User: The target is fatty acid-binding protein 12-like from Ptychodera flava: MSNLVGKWKGDHSENMENFLKAIGVGDAAKKVAESDNVSVEISVSGDGTWTIDTVGGIVKKNKIIFKPGVPFEDVRPGSKTEKIVVTLEDDKLITKPVDNPDGASSVWQVVDGHAILAVTKGDVTAKRIFNKV

The starting design is a 94-residue minibinder: GVSPEGRKEAREIVDIILEKLKEIFGEEAITPEARRKAEEVEELLAKLSPEKRERLKEEFKKDLEFIGMMYRPHMWGVDAVTVLNAMIEVLEEQ

Predicted starting complex, target first:
């Protein structure tokens, strides 16, 4: 059973300020990032299907459901759906766009009992740290 | 004073913001509350100088791109109202 399975509550972020500076976003994005009160439930079913169910705030949707290695369509900025794939390697869930090498990627992993979501665009990575609920 | 030109430009910016929010959160996320907050954004934008309004238009567009990328595949815990409230706070600091 993966160490990622469980309920996780957001705690803080790392390098978010440098990440925001590097991509040139303004204060509204920073306020949203700082006010983000996110909880995540990660589960896997008996047939190997994963669900990452992001909960918190006012919006109740945005779960993704996938089998590792099997691409699926996700909604991306700019009115495009984007094909992404999530792979499982060394107890890490690695998300990458299939047809867009410049798109954002992410890695979920557990380090010292904390779930860490690292999001990378270009050469810059921000991390969100979660505690087990 | 708010000029007719300022009101028109502010509405155009809010229309851009709302279209981007639909792209990020889906059309159902533009609730009546989100529309009321968008009206507050419009009012605040209309009061700014044309130069400040254009600067914030471009800044908000970049913010929306970031929010869509950071919060769509894996980290949905915010909605359109959260984003509009953050914009209102930025505008009130002008």
């Amino acid at each position: 059973m993966s160490n990622l399975v469980g309920k996780w509550k957001g705690d803080h972020s790392e390098n978010m300020e440098n990440f925001l500076k590097a991509i040139g976003v303004g204060d509204a994005a920073k306020k949203v990032a700082e006010s983000d009160n996110v909880s995540v439930e990660i589960s896997v079913s008996g047939d190997g299907t994963w669900t990452i169910d992001t909960v918190g705030g006012i919006v109740k949707k945005n779960k993704i459901i996938f089998k590792p290695g099997v691409p699926f369509e996700d909604v991306r900025p700019g009115s495009k759906t984007e094909k992404i794939v999530v792979t499982l390697e060394d107890d890490k869930l690695i998300t990458k766009p299939v047809d867009n090498p410049d798109g954002a990627s992410s890695v979920w992993q557990v380090v010292d009992g904390h779930a860490i979501l690292a999001v990378t665009k270009g050469d810059v990575t921000a991390k969100r740290i979660f505690n087990k609920v | 004073g708010v000029s007719p030109e300022g009101r028109k430009e502010a509405r155009e910016i809010v229309d851009i913001i709302l279209e981007k929010l639909k792209e990020i959160f889906g059309e159902e996320a533009i609730t009546p509350e989100a529309r009321r907050k968008a009206e507050e954004v419009e009012e605040l934008l209309a009061k700014l100088s044309p130069e400040k309004r254009e600067r914030l238009k471009e800044e908000f567009k970049k913010d929306l791109e970031f929010i869509g990328m950071m919060y769509r595949p894996h980290m949905w815990g915010v909605d359109a109202v959260t984003v509009l409230n953050a914009m209102i706070e930025v505008l009130e600091e002008q």

Where does it sit?

Reply: Mainly against a helical stretch of the target. From binder helix 3, F66 rests among target F19, L20, I23, V25 and A29, while D63 hydrogen bonds to the backbone of target G26. Binder helix 4 lies along target D27, A28 and K31. All structures and outcomes here are computed rather than measured, with each effect inferred by comparing predicted interfaces.

User: What happens with K to L at position 62 and H to M at position 74?

Reply: The pair is predicted to be harmful. Binder K62, in helix 3, grazes target G24 and V25, and loop residue H74 grazes target S106 and L117. The candidate has no reliable placement, and such faint contacts do not explain why. The starting design remains the current lead.

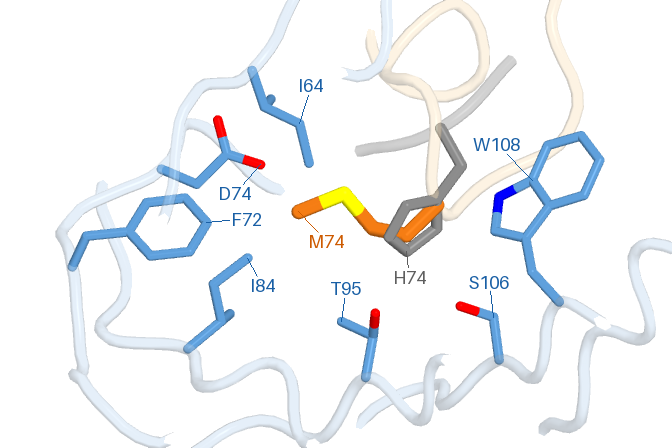
H to M at position 74 near target I64, S106 and W108, with the old side chain gray, the new one orange and target residues blue. Dashes in these pictures mark polar contacts in a single prediction; a bond that most other predictions lack is treated as absent in the text.

User: And K to E at position 62, with T to V at position 82?

Reply: The calculation disfavors this candidate, leaving its pose uncertain. One edit reverses a charge near target G24 and V25; the other removes a helix 4 hydroxyl near target V32 and S35. Either could be responsible.

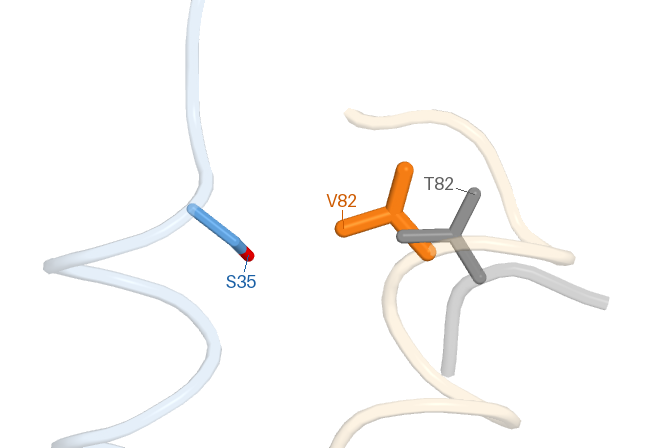
T to V at position 82, beside target S35.

User: What about Y to S at position 71 and E to K at position 92?

Reply: They are predicted to be harmless, but bring no gain and are not kept. The pose moves, yet neither position, in helices 3 and 4 respectively, holds a consistent target contact before or after.

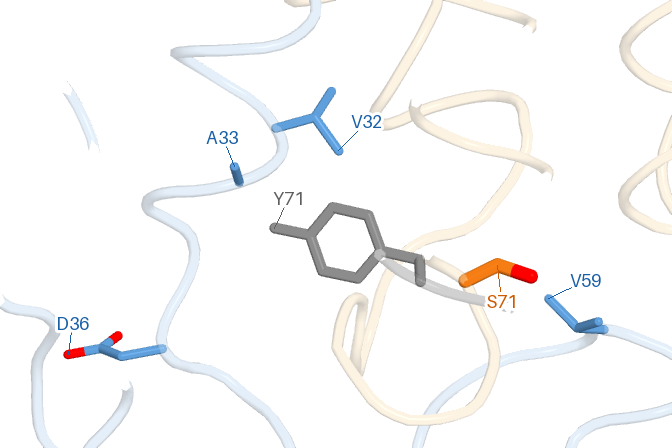
Y to S at position 71, with target V32, A33, D36 and V59.

User: How do F to L at position 66 and E to M at position 89 fare?

Reply: They are expected to reduce affinity, and no dependable pose emerges. Leucine offers less surface than binder F66 to the target's hydrophobic patch around F19, and methionine cannot make the salt bridge from binder E89, in helix 4, to target K31. Both losses are plausible causes.

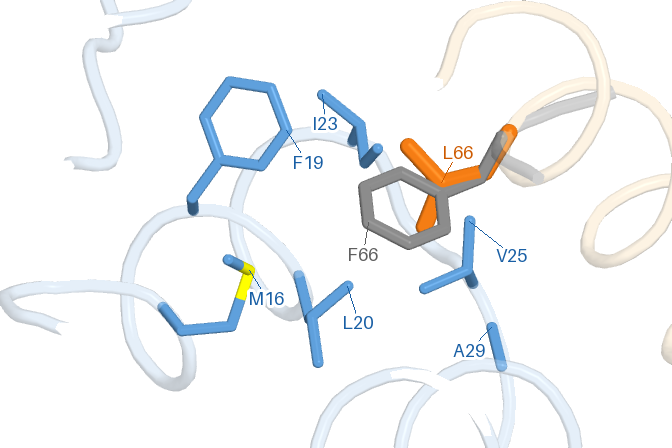
F to L at position 66, laid onto the earlier pose among target F19, L20, I23 and V25.

User: What follows from F to K at position 60 and D to E at position 63?

Reply: The modelled interaction gets weaker. In helix 3, F60 leans on target A28, and D63 fits against target G26, A28 and A29. A new charge or a longer acid may suit this close approach poorly, though the candidate's placement is too uncertain to tell.

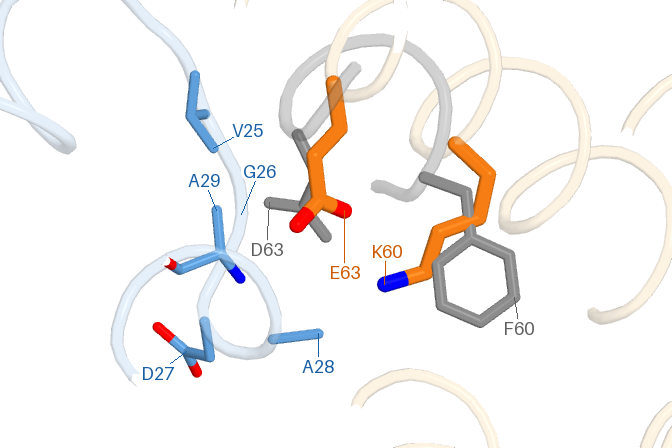
F to K at position 60 and D to E at position 63, beside target G26, A28 and A29.

User: And H to Y at position 74 with V to F at position 90?

Reply: This pair is disfavored by the calculation. Binder V90, in helix 4, sits against target D27, A28 and K31, while H74 makes only glancing contact. Both edits add bulk, so crowding is possible, but there is no trustworthy pose to confirm it.

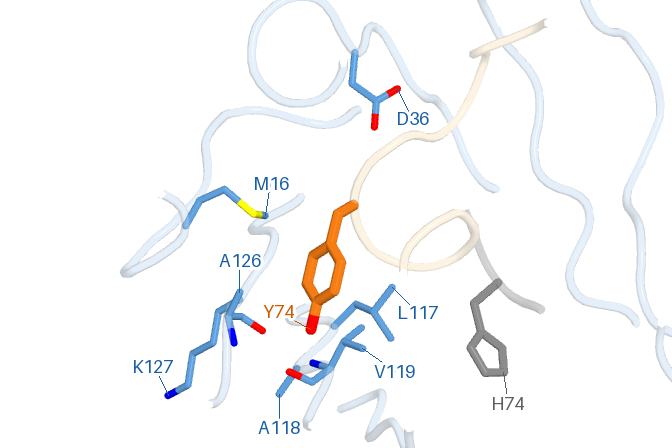
H to Y at position 74, laid onto the earlier pose near target M16, L117 and V119.

User: What does E to Q at position 65 do alone?

Reply: Predicted affinity is essentially unchanged, so the current lead stays. Neither side chain at this helix 3 position engages the target steadily, suggesting that its charge matters little.

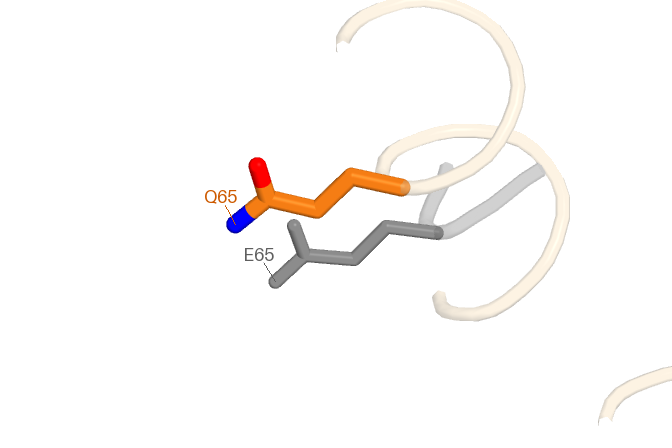
E to Q at position 65, with no target residue near enough to draw.

User: And A to E at position 86?

Reply: It is predicted to be harmful. Binder A86, in helix 4, nestles against target A28 and K31; with glutamate, the binder cannot be placed reliably. Although the nearby lysine offers an opposite charge, the spot probably lacks room for a larger, charged group.

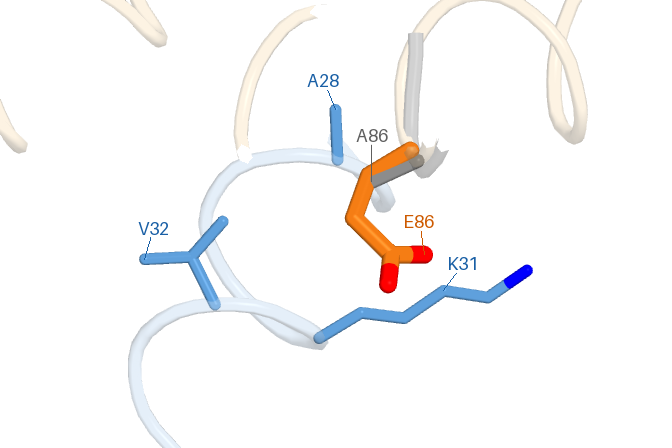
A to E at position 86, with target A28, K31 and V32.

User: What about M to F at position 69 and W to F at position 76?

Reply: The modelled interaction gets stronger, and this candidate becomes the current lead. Loop residue W76 has no lasting contact, whereas F76, in a shifted pose, meets target M16 and R128. In helix 3, M69 skims target R76 and A104, but F69 finds no steady partner. The smaller ring at 76 may fit better, though neither edit is tested alone.

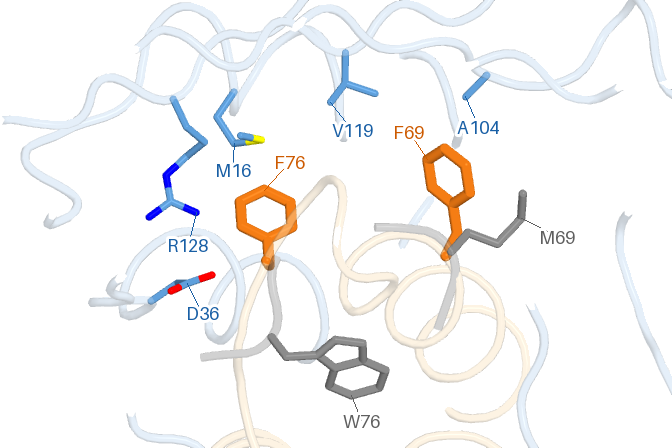
M to F at position 69 and W to F at position 76 near target M16, A104 and R128, with the old binder laid onto the new pose.

User: How does P to H at position 73 compare?

Reply: It is expected to enhance affinity greatly and is carried forward. At the end of helix 3, P73 touches target I64; the pose shifts, and H73 meets target V119. Binder E23 gains a backbone-to-backbone hydrogen bond with target G78, and binder D63 gains bonds to the backbone of target A28 and A29. Proline restricts backbone shape, so replacing it may let the whole binder settle better.

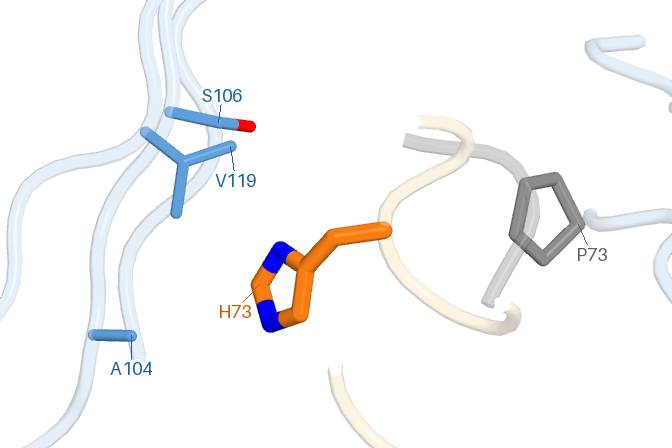
P to H at position 73 near target A104, S106 and V119, with the old binder laid onto the new pose.

User: What about H to G at position 74 and G to N at position 77?

Reply: The calculation strongly disfavors them. In the current lead, H74 lies against target I52 and hydrogen bonds to target N62; glycine manages only faint contacts. N77 gains a backbone hydrogen bond to target D36 and firmer contact with target V38 and T54, apparently too little compensation. Moving a glycine may also change the loop's preferred shape.

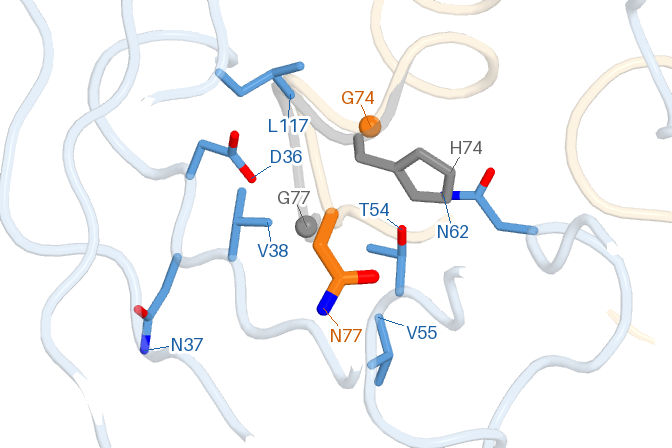
H to G at position 74 and G to N at position 77, with target D36, V38, T54 and N62.

User: And I to F at position 24 with D to L at position 63?

Reply: The modelled interaction gets much weaker. In helix 1, I24 only brushes target P77, while F24 rests on target G78. Binder L63 still touches target A28 and A29 but cannot make aspartate's hydrogen bonds to the backbone there. Binder E23 also loses its bond to target G78, although binder R72 gains a salt bridge with target D74. Losing D63 is a likely cause, but is not isolated.

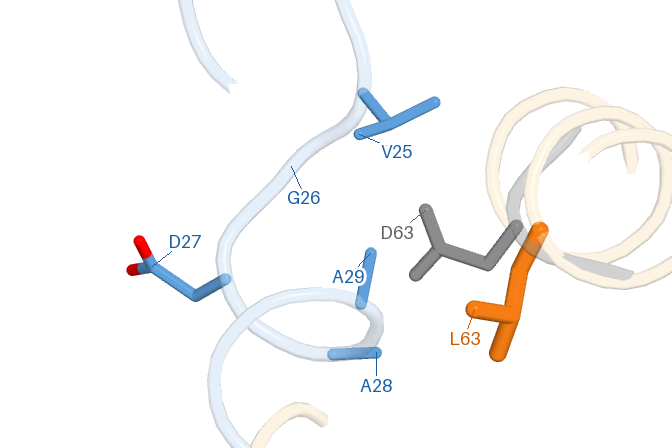
D to L at position 63, against target G26, A28 and A29.

User: What does E to I at position 23 do?

Reply: The calculation is indifferent, and the edit is not kept. This helix 1 residue retains its hydrogen bond with target G78 and adds some contact there. That bond joins two backbones, which probably explains why a very different side chain is tolerated.

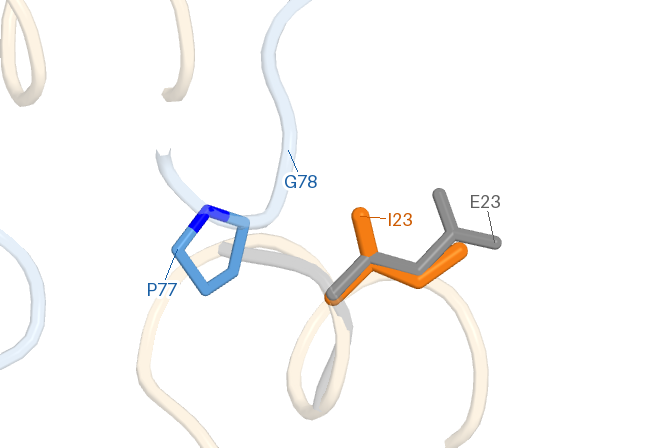
E to I at position 23, beside target P77 and G78.

User: How about P to E at position 4 and F to M at position 69?

Reply: The pair is predicted to be helpful and gives the new current lead. Position 4, in helix 1, has no stable target contact either way. F69, by now against target A104, V119 and K121, reverts to methionine, which touches target F19 and A104. Binder H73 gains hydrogen bonds to target S106 and the A104 backbone, while binder D63 and R72 lose theirs to target A29 and G78, respectively. Flexible methionine may suit this pose better, but E4 could also contribute.

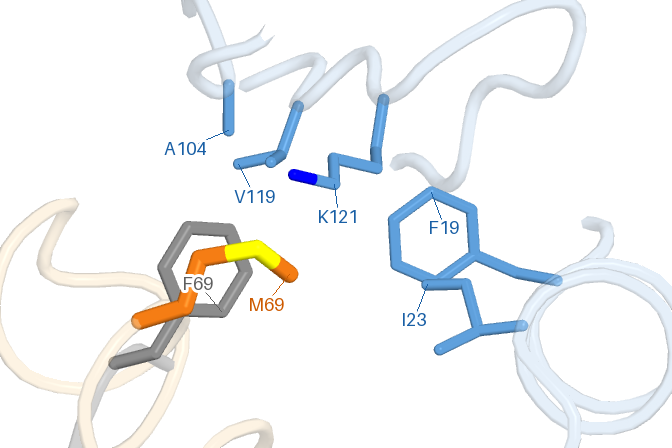
F to M at position 69, among target F19, A104, V119 and K121.

User: And H to L at position 73?

Reply: It is predicted to be harmless, without displacing the current lead. Leucine gives up the hydrogen bonds to target A104 and S106 but keeps contact with target V119. Those bonds therefore seem dispensable; histidine's advantage over proline may come from backbone freedom or from reaching V119.

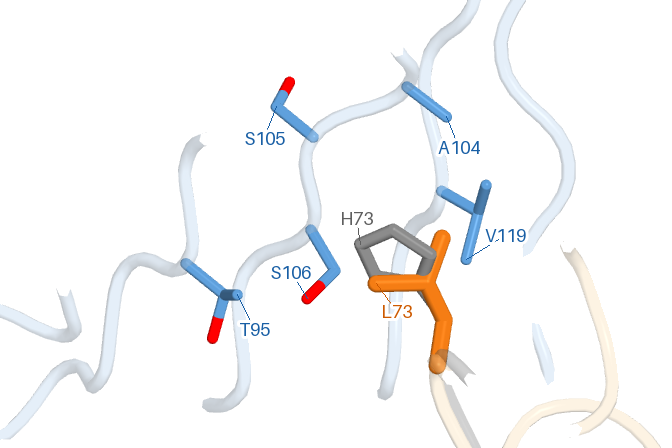
H to L at position 73, with target A104, S105, S106 and V119.

User: What happens with K to R at position 62 and F to D at position 76?

Reply: They are expected to reduce affinity sharply. Binder R62 gains a hydrogen bond to the backbone of target G24. However, F76, now against target V32, A33 and D36, gives way to an aspartate touching target V38, and binder M70 loses contact with target M16 and F19. Exchanging a ring for an acid near target D36 plausibly costs most, though R62 cannot be cleared.

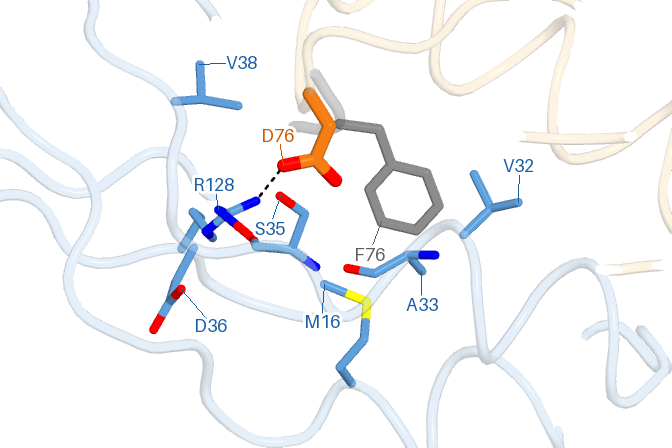
F to D at position 76, near target V32, A33, D36 and V38.

User: And K to L at position 20 with E to L at position 59?

Reply: The modelled interaction holds about level, so neither is kept. Position 20, in helix 1, has no regular partner before or after. In helix 3, E59 hydrogen bonds to the backbone of target D27 but sits near its negative charge; L59 merely grazes target G26. Losing a bond and a repulsion together may cancel out.

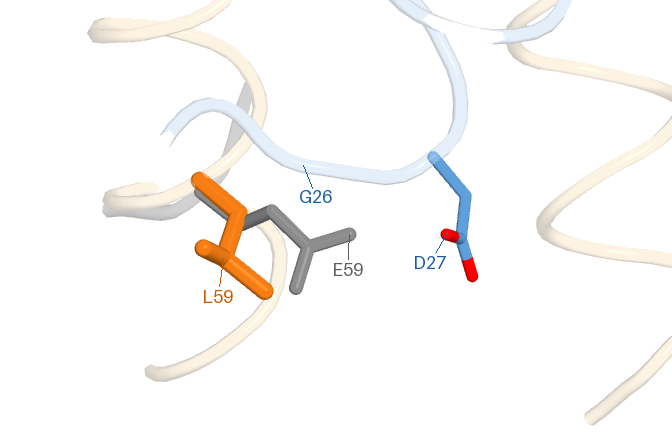
E to L at position 59, beside target G26 and D27.

User: Which design comes out best, and what does this target want?

Reply: The best predicted design is: GVSEEGRKEAREIVDIILEKLKEIFGEEAITPEARRKAEEVEELLAKLSPEKRERLKEEFKKDLEFIGMMYRHHMFGVDAVTVLNAMIEVLEEQ

It carries P to E at position 4, P to H at position 73 and W to F at position 76, and the calculation strongly favors it over the start, with a confidently modelled interface.

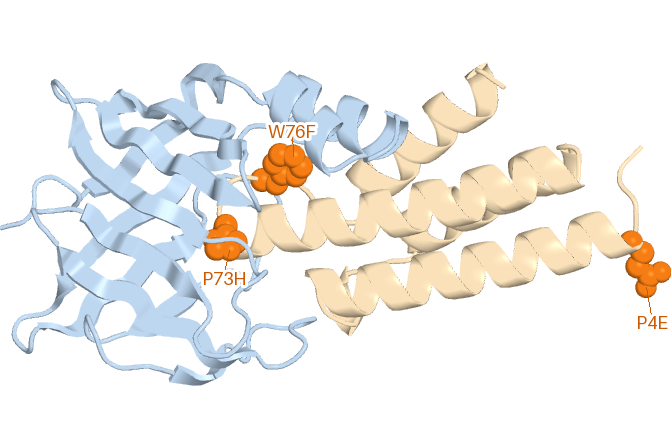
The whole final complex, with the target pale blue, the binder pale orange and side chains that differ from the start as orange spheres.

The predictions favor a close fit against the target's helical stretch: a large hydrophobic ring at binder position 66 for the patch around target F19, aspartate at 63 for the target backbone at G26 and A28, and compact residues at 86 and 90. Binder E89 and E93 pair with target K31. Of these positions, only 86 is tested alone.

They also favor helix 3 and its following loop reaching the target's strands. That means histidine or leucine rather than proline at 73 beside target V119, histidine at 74 near target I52 and N62, and phenylalanine at 76 against target V32 and A33. Binder M69, M70 and M75 add hydrophobic contact, though the latter two are never varied.

Binder positions 23, 59 and 65 appear tolerant. The predictions argue against glutamate at 86 and, from paired edits only, against replacing D63 or H74, shrinking F66, enlarging V90 or putting an acid at 76.